Side-chain swaps in a minibinder against a Marinomonas DUF2789 protein

The site on this DUF2789 domain-containing protein from Marinomonas mixes nonpolar valine, isoleucine and methionine side chains with acidic and basic ones, mostly on helices. A binder has to cover the nonpolar surface while leaving the charged groups either water or a partner. All structures and outcomes here are computed predictions, untested by experiment.

Target sequence: METQVHSINALFEQLGLDGTKRGIEKFVVASAPIPSHVNLWDAPIWTEAQATALKQMKADDADWSEVVDQLDVMLRA

Starting minibinder, 73 residues: MSEEEIRKEIIELIVEIFLILNEGGDKELIHEFIKLIKKKRKREKGPDKLERELRRILRRLKRRKERRKRKSQ

This is the structural model for those sequences.
Amino acid sequence: METQVHSINALFEQLGLDGTKRGIEKFVVASAPIPSHVNLWDAPIWTEAQATALKQMKADDADWSEVVDQLDVMLRA
Amino acid sequence: MSEEEIRKEIIELIVEIFLILNEGGDKELIHEFIKLIKKKRKREKGPDKLERELRRILRRLKRRKERRKRKSQ
Repeated sequence: METQVHSINALFEQLGLDGTKRGIEKFVVASAPIPSHVNLWDAPIWTEAQATALKQMKADDADWSEVVDQLDVMLRA
Repeated sequence: MSEEEIRKEIIELIVEIFLILNEGGDKELIHEFIKLIKKKRKREKGPDKLERELRRILRRLKRRKERRKRKSQ
């Protein structure tokens, strides 16, 4: 039964955001660029719950950490 | 084309490339693309050059994806 997908789509769904291509594009366009000197999860664009989730994914799971890095790159573009 | 339109296009290209890379599951390619974007961000090249490079990458990835689909059939 369990299928664990570590993709940028799944990351958005985990954060309660629209994980479709268009949803991801709209979010990044609206939110980028985040300041270059702050951690991803410290940017002023997240709810407290989202920031906590991002920090935990980055710290606790190598597969999620890679996806968080993808998000980081997108938001600093 | 305005700077804002170019910036939006660049974001859309980056997102689409990551989505294709996620489908392929090739972690080495994902890592290499992350490195490329970080490198180009530091070089401060004109946004038109970045856009063209991203379009070239996307075209190449779409062709690889198409060949992979044919082999799996």

On the binder's first helix, Ile11 rests on target Val28 and Val29, Val15 and Phe18 meet target Met74, and Asn22 hydrogen bonds to target Gln70 and the Ile8 backbone. The second helix runs along the target from Asp63 to Arg76. Every swap is in the binder, and each variant is compared with the working design, the best so far.

E16W/F18K/L19W gives much lower predicted affinity. Binder Glu16 had formed a salt bridge with target Lys21, Leu19 had touched target Ile8 and Lys21, and Phe18 had covered target Gln70, Val73 and Met74. The variant cannot be placed reliably, so its contacts are unknown. Added bulk and a charge on nonpolar surface are both plausible costs.

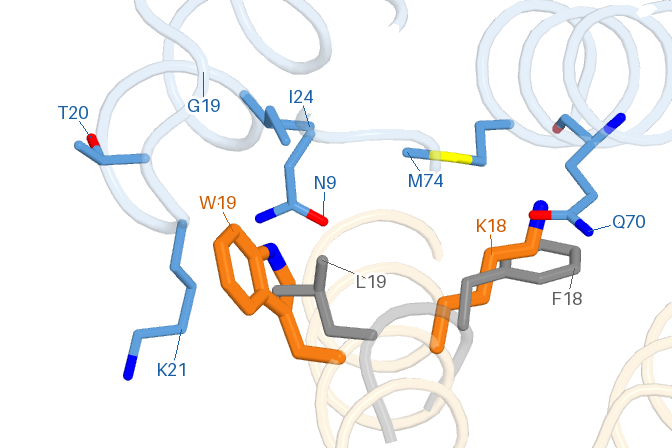
F18K and L19W near target Lys21, Gln70 and Met74, with old side chains gray, new ones orange and target residues blue. Only one of the repeated predictions is pictured each time, with dashes for its possible hydrogen bonds; only those that persist from model to model count as bonds in the text.

K8M/E12R/K27H leaves predicted affinity about the same, and the starting design stays. Binder Met8 keeps the contact with target Val29. Arg12 removes a like-charge pairing with target Glu25 but hardly reaches it, while His27 trades a salt bridge to target Asp63 for a hydrogen bond to Glu66. Gains and losses may cancel.

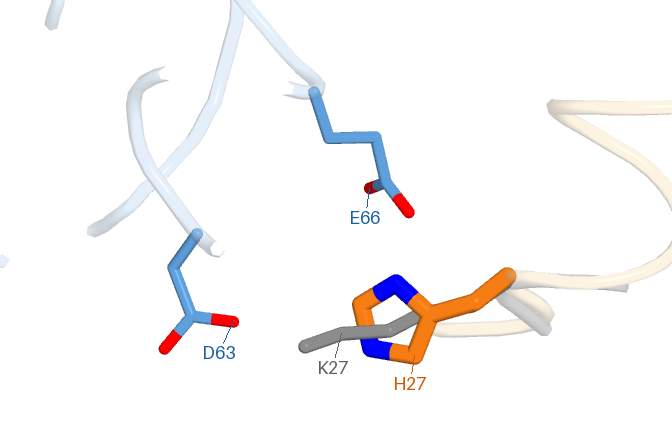
K27H beside target Asp63 and Glu66.

With R7D/V15I/F18I, predicted affinity is lower. Binder Asp7 loses the arginine's hydrogen bond to the backbone of target Ala32. Ile15 shifts from target Ile24 to Val28, and Ile18 from target Val73 to Ile8. The rearranged nonpolar contacts apparently do not repay the missing bond and aromatic ring.

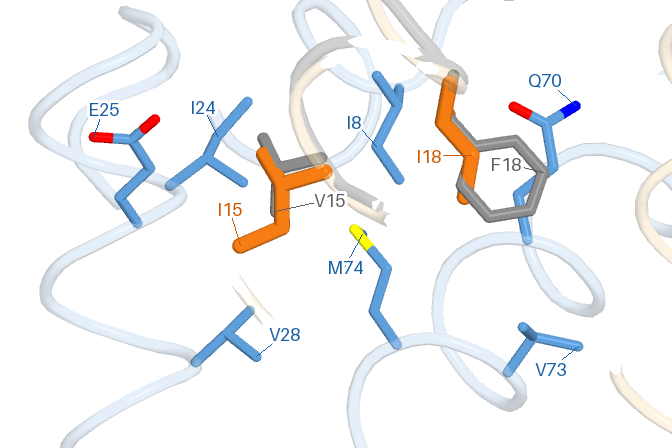
V15I and F18I among target Ile8, Ile24, Val28, Val73 and Met74.

K27P/I34Y/R55A lowers predicted affinity. Binder Pro27 gives up the salt bridge to target Asp63, Tyr34 loses the isoleucine's contact with target Gln70, and position 55 stays off the interface. Binder Asn22 also lets go of target Ser7 and Ile8, suggesting that the proline or the larger ring disturbs how this end sits.

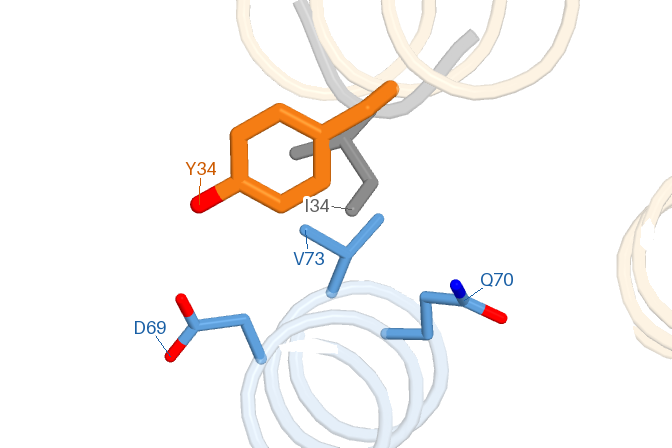
I34Y with target Asp69, Gln70 and Val73.

For I34T/I37R/R41K, predicted affinity comes out lower. Binder Thr34 only grazes target Gln70 and Val73, which isoleucine had covered. Arg37 still meets target Val73, but Lys41 puts its positive charge near target Arg76, and binder Asn22 loses its backbone bond. Thinner nonpolar cover and repulsion may both contribute.

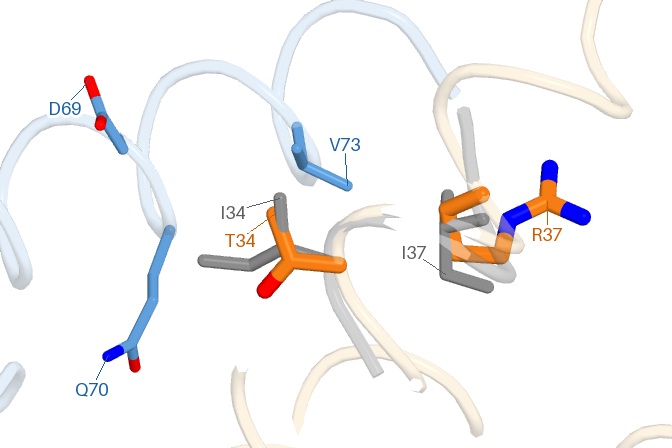
I34T and I37R facing target Asp69, Gln70 and Val73.

I11K/I14V/F18P makes predicted affinity much lower. Binder Lys11 abandons target Val28 and Val29, although Val14 moves closer to target Met74 and Ala77. Pro18 still touches target Gln70 and Met74, but proline lacks the amide hydrogen that a helix needs and probably strains this one.

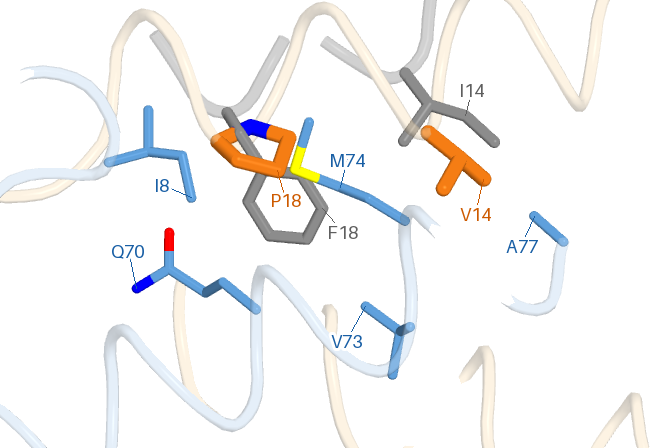
F18P and I14V near target Ile8, Gln70, Met74 and Ala77.

With L19I/G46S/K71L, predicted affinity is higher, and this variant becomes the working design. Binder Ile19 keeps the leucine's contact with target Lys21 and drops the one with Ile8. Binder positions 46, in a loop, and 71, in the third helix, have no lasting target contact before or after. The contacts do not explain the gain.

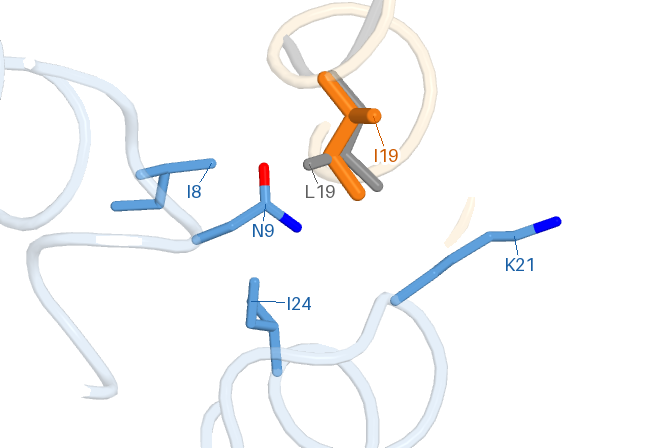
L19I beside target Ile8, Asn9, Lys21 and Ile24.

E12L/F18Y/R41F brings predicted affinity far lower. Binder Leu12 stays against target Glu25 without the like charge. Tyr18 loses target Val73, and Phe41 gains target Ala77 but gives up a hydrogen bond to the Arg76 backbone. Burying the tyrosine hydroxyl could be costly, though its effect is not isolated.

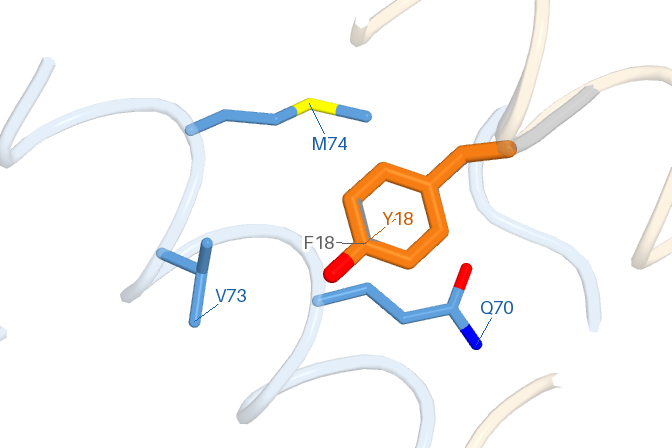
F18Y against target Gln70, Val73 and Met74.

I11L/K38R/R68L gives higher predicted affinity, and all three swaps enter the working design. Binder Leu11 keeps target Val28 and Val29 and extends to Ala32 and Ala77, while binder Val15 picks up target Val28. Arg38 lies on target Val73 as lysine did, and position 68 remains out of contact. Broader nonpolar cover is a likely reason.

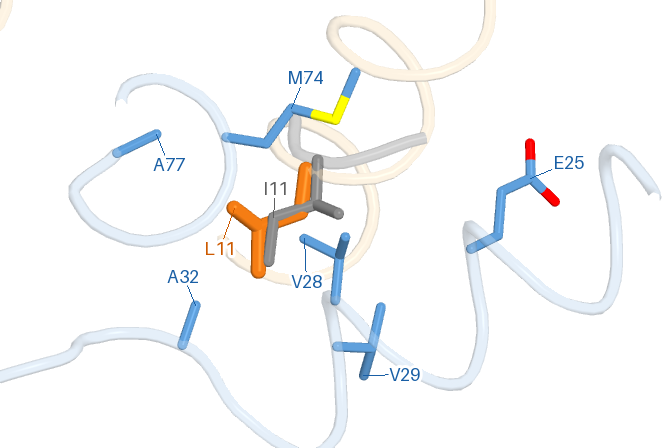
I11L among target Val28, Val29, Ala32 and Ala77.

After V15T/L36E/K65Q, predicted affinity is lower. Binder Thr15 retains target Glu25 and Met74 but loses Ile24 and Val28, and the other swaps lie outside the interface. Threonine has valine's shape with a hydroxyl in place of a methyl, which probably suits this nonpolar spot poorly. A new salt bridge from binder Arg38 to target Asp69 does not rescue the variant.

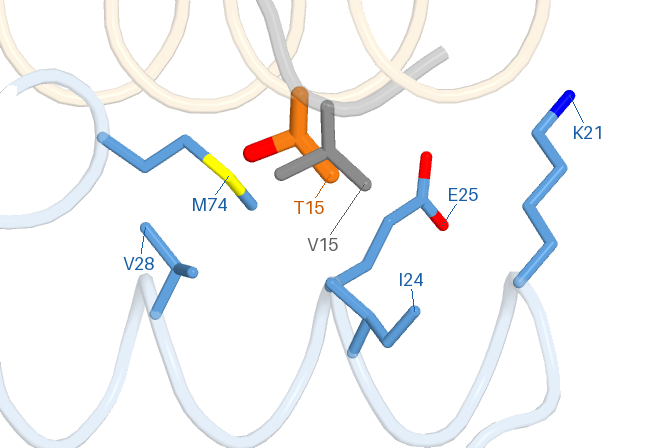
V15T with target Ile24, Glu25, Val28 and Met74.

D48E/E53L/R60I leaves predicted affinity essentially unchanged and is not kept. These positions are on the binder's third helix, and neither the old nor the new side chains engage the target consistently.

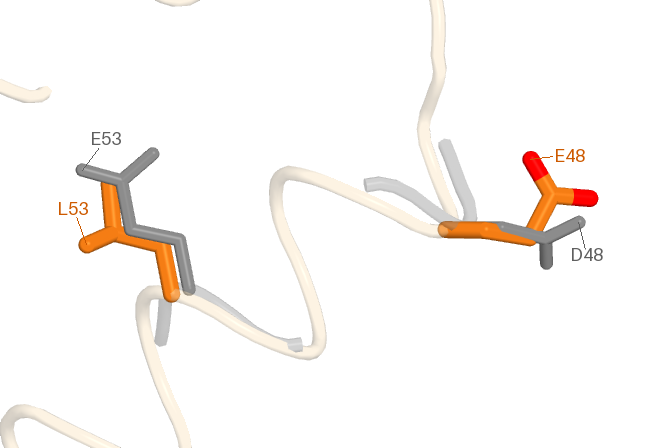
D48E and E53L, with no target residue near enough to draw.

For L11I/E12K/R41L, predicted affinity is higher, making this the working design. Binder position 11 returns to isoleucine and loses target Ala32. Lys12 lies against target Glu25 in place of a like-charged glutamate, though no salt bridge appears. Leu41 removes a positive charge beside target Arg76, still touches it, and adds Val73 and Ala77. Relief of repulsion may outweigh binder Phe18 and Ile34 slipping off target Val73.

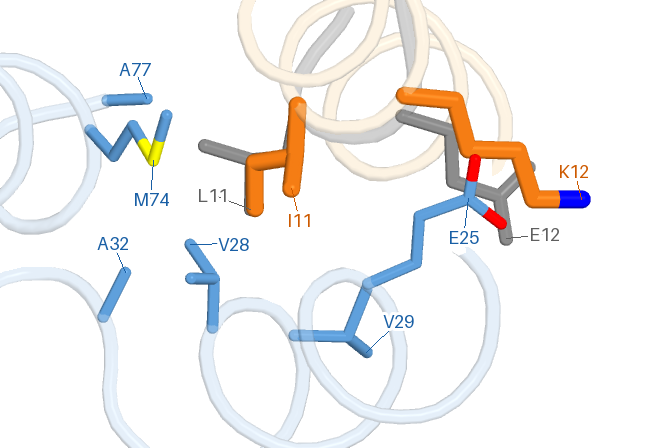
L11I and E12K near target Glu25, Val28, Val29 and Ala77.

L29V/F33K/R60I results in much lower predicted affinity. None of the replaced residues had a stable target contact, yet the binder shifts. Its Ile60 now meets target Glu66, Asp69 and Gln70, while its Lys27 salt bridge and Asn22 backbone bond disappear. R60I was tolerated in an earlier combination, so suspicion falls on the other swaps, especially F33K, which may disrupt the binder's own core.

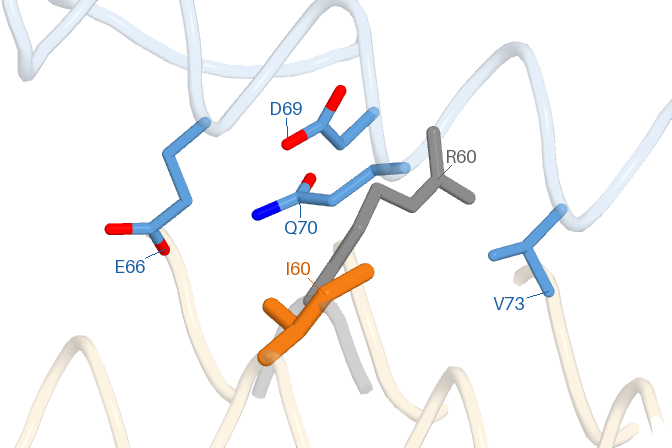
R60I near target Glu66, Asp69 and Gln70, with the old binder laid onto the new pose.

With R7H/I19T/N22H, predicted affinity is far lower. Binder His7 exchanges backbone hydrogen bonds at target Val29 and Ala32 for bonding at Ala77, and Thr19 leaves target Lys21. His22 still bonds to target Gln70 but loses Ser7 and the Ile8 backbone. Both ends of the first helix's contact stretch seem to loosen, and binder Val15 and Phe18 come off target Met74.

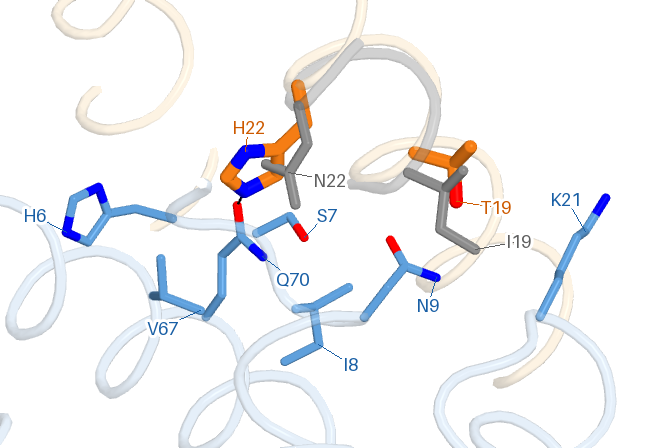
N22H and I19T beside target Ser7, Ile8, Lys21 and Gln70.

I14L/V15I/I19M yields lower predicted affinity. Each new side chain keeps its predecessor's target partners: Met74 for Leu14, Ile24, Glu25 and Met74 for Ile15, and Lys21 for Met19. However, binder Asn22 detaches from target Ser7 and Ile8. Even conservative changes of shape may displace a nearby hydrogen bond.

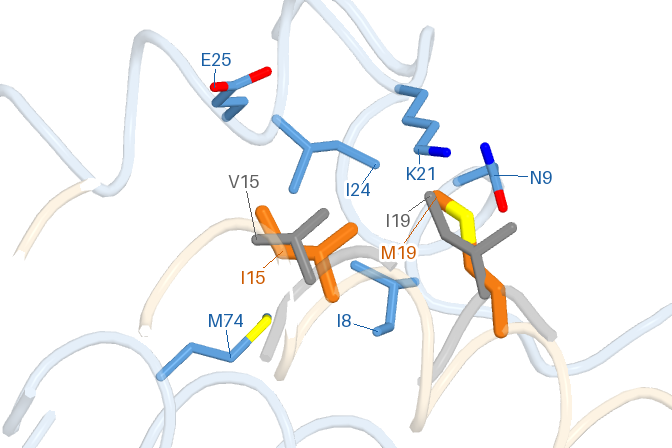
V15I and I19M among target Ile8, Lys21, Ile24 and Met74.

Under I11T/I34L/I37V, predicted affinity is lower. Binder Thr11 holds target Val28 and Val29 but loses Ala77. Leu34 adds target Val73 and Val37 stays on it, while binder Leu41 leaves it and Arg7 loses its bond to target Val29. Smaller side chains at 11 and 37 probably bury less nonpolar surface.

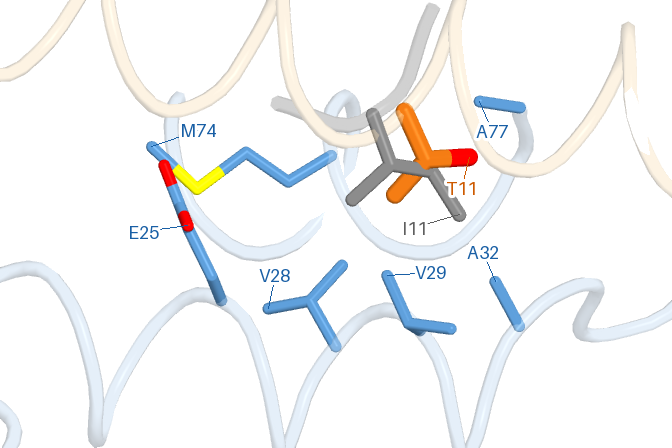
I11T facing target Val28, Val29 and Ala77.

I14Y/I37M/R38N lowers predicted affinity. Binder Tyr14 spreads from target Met74 onto Val73 and Ala77, which binder Leu41 then loses. Met37 keeps target Val73, whereas Asn38 only brushes it. The tyrosine may simply take over surface that was already covered.

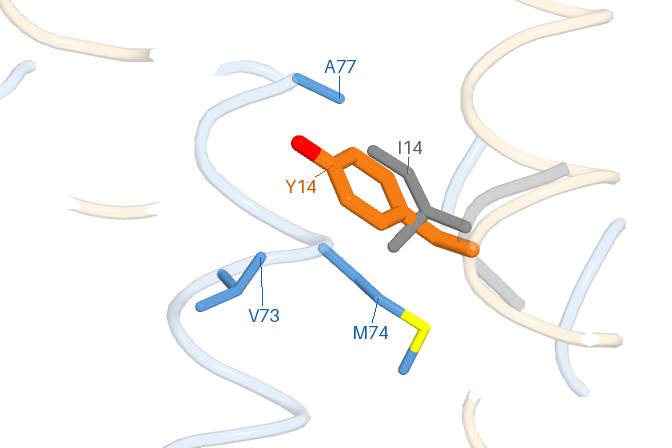
I14Y against target Val73, Met74 and Ala77.

The best design overall is the one reached with L11I/E12K/R41L. It differs from the start by E12K/L19I/K38R/R41L/G46S/R68L/K71L, has much higher predicted affinity, and its interface is modelled with confidence.

Final sequence: MSEEEIRKEIIKLIVEIFIILNEGGDKELIHEFIKLIRKKLKREKSPDKLERELRRILRRLKRRKERLKRLSQ

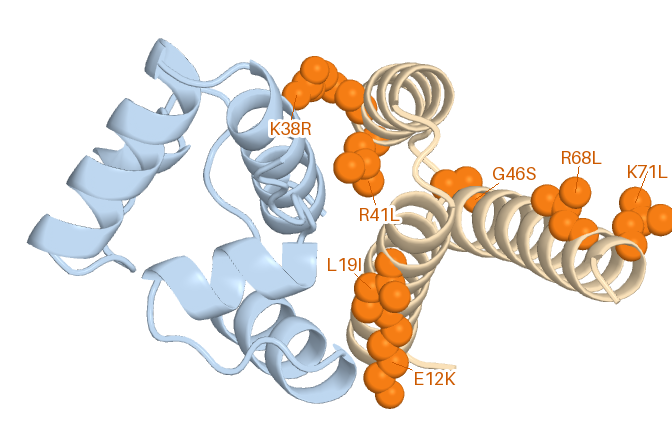
The final complex, with the target pale blue, the binder pale orange and side chains that differ from the start as orange spheres.

Because the swaps come in groups, preferences at single positions are inferences. The predictions favor a nonpolar face on the binder's first helix: isoleucine or leucine at 11 over target Val28 and Val29, Ile14, Val15 and Phe18 around target Met74, and Ile19 against target Lys21. Every variant replacing binder Val15 or Phe18 has lower predicted affinity. On the second helix, they favor isoleucines at 30, 34 and 37 along target Glu66 to Val73, and leucine at 41 beside target Arg76.

Around that face, the predictions favor binder Arg7 and Asn22 bonding to the target backbone, Glu16 and Lys27 paired with target Lys21 and Asp63, and lysine at 12 beside target Glu25. They disfavor polar or charged groups on the nonpolar face, prolines in the contacting helices, extra bulk at binder positions 14, 15 and 19, and changes that pull Asn22 from target Ile8. They also suggest care with binder residues such as Phe33, which may support the interface without touching the target.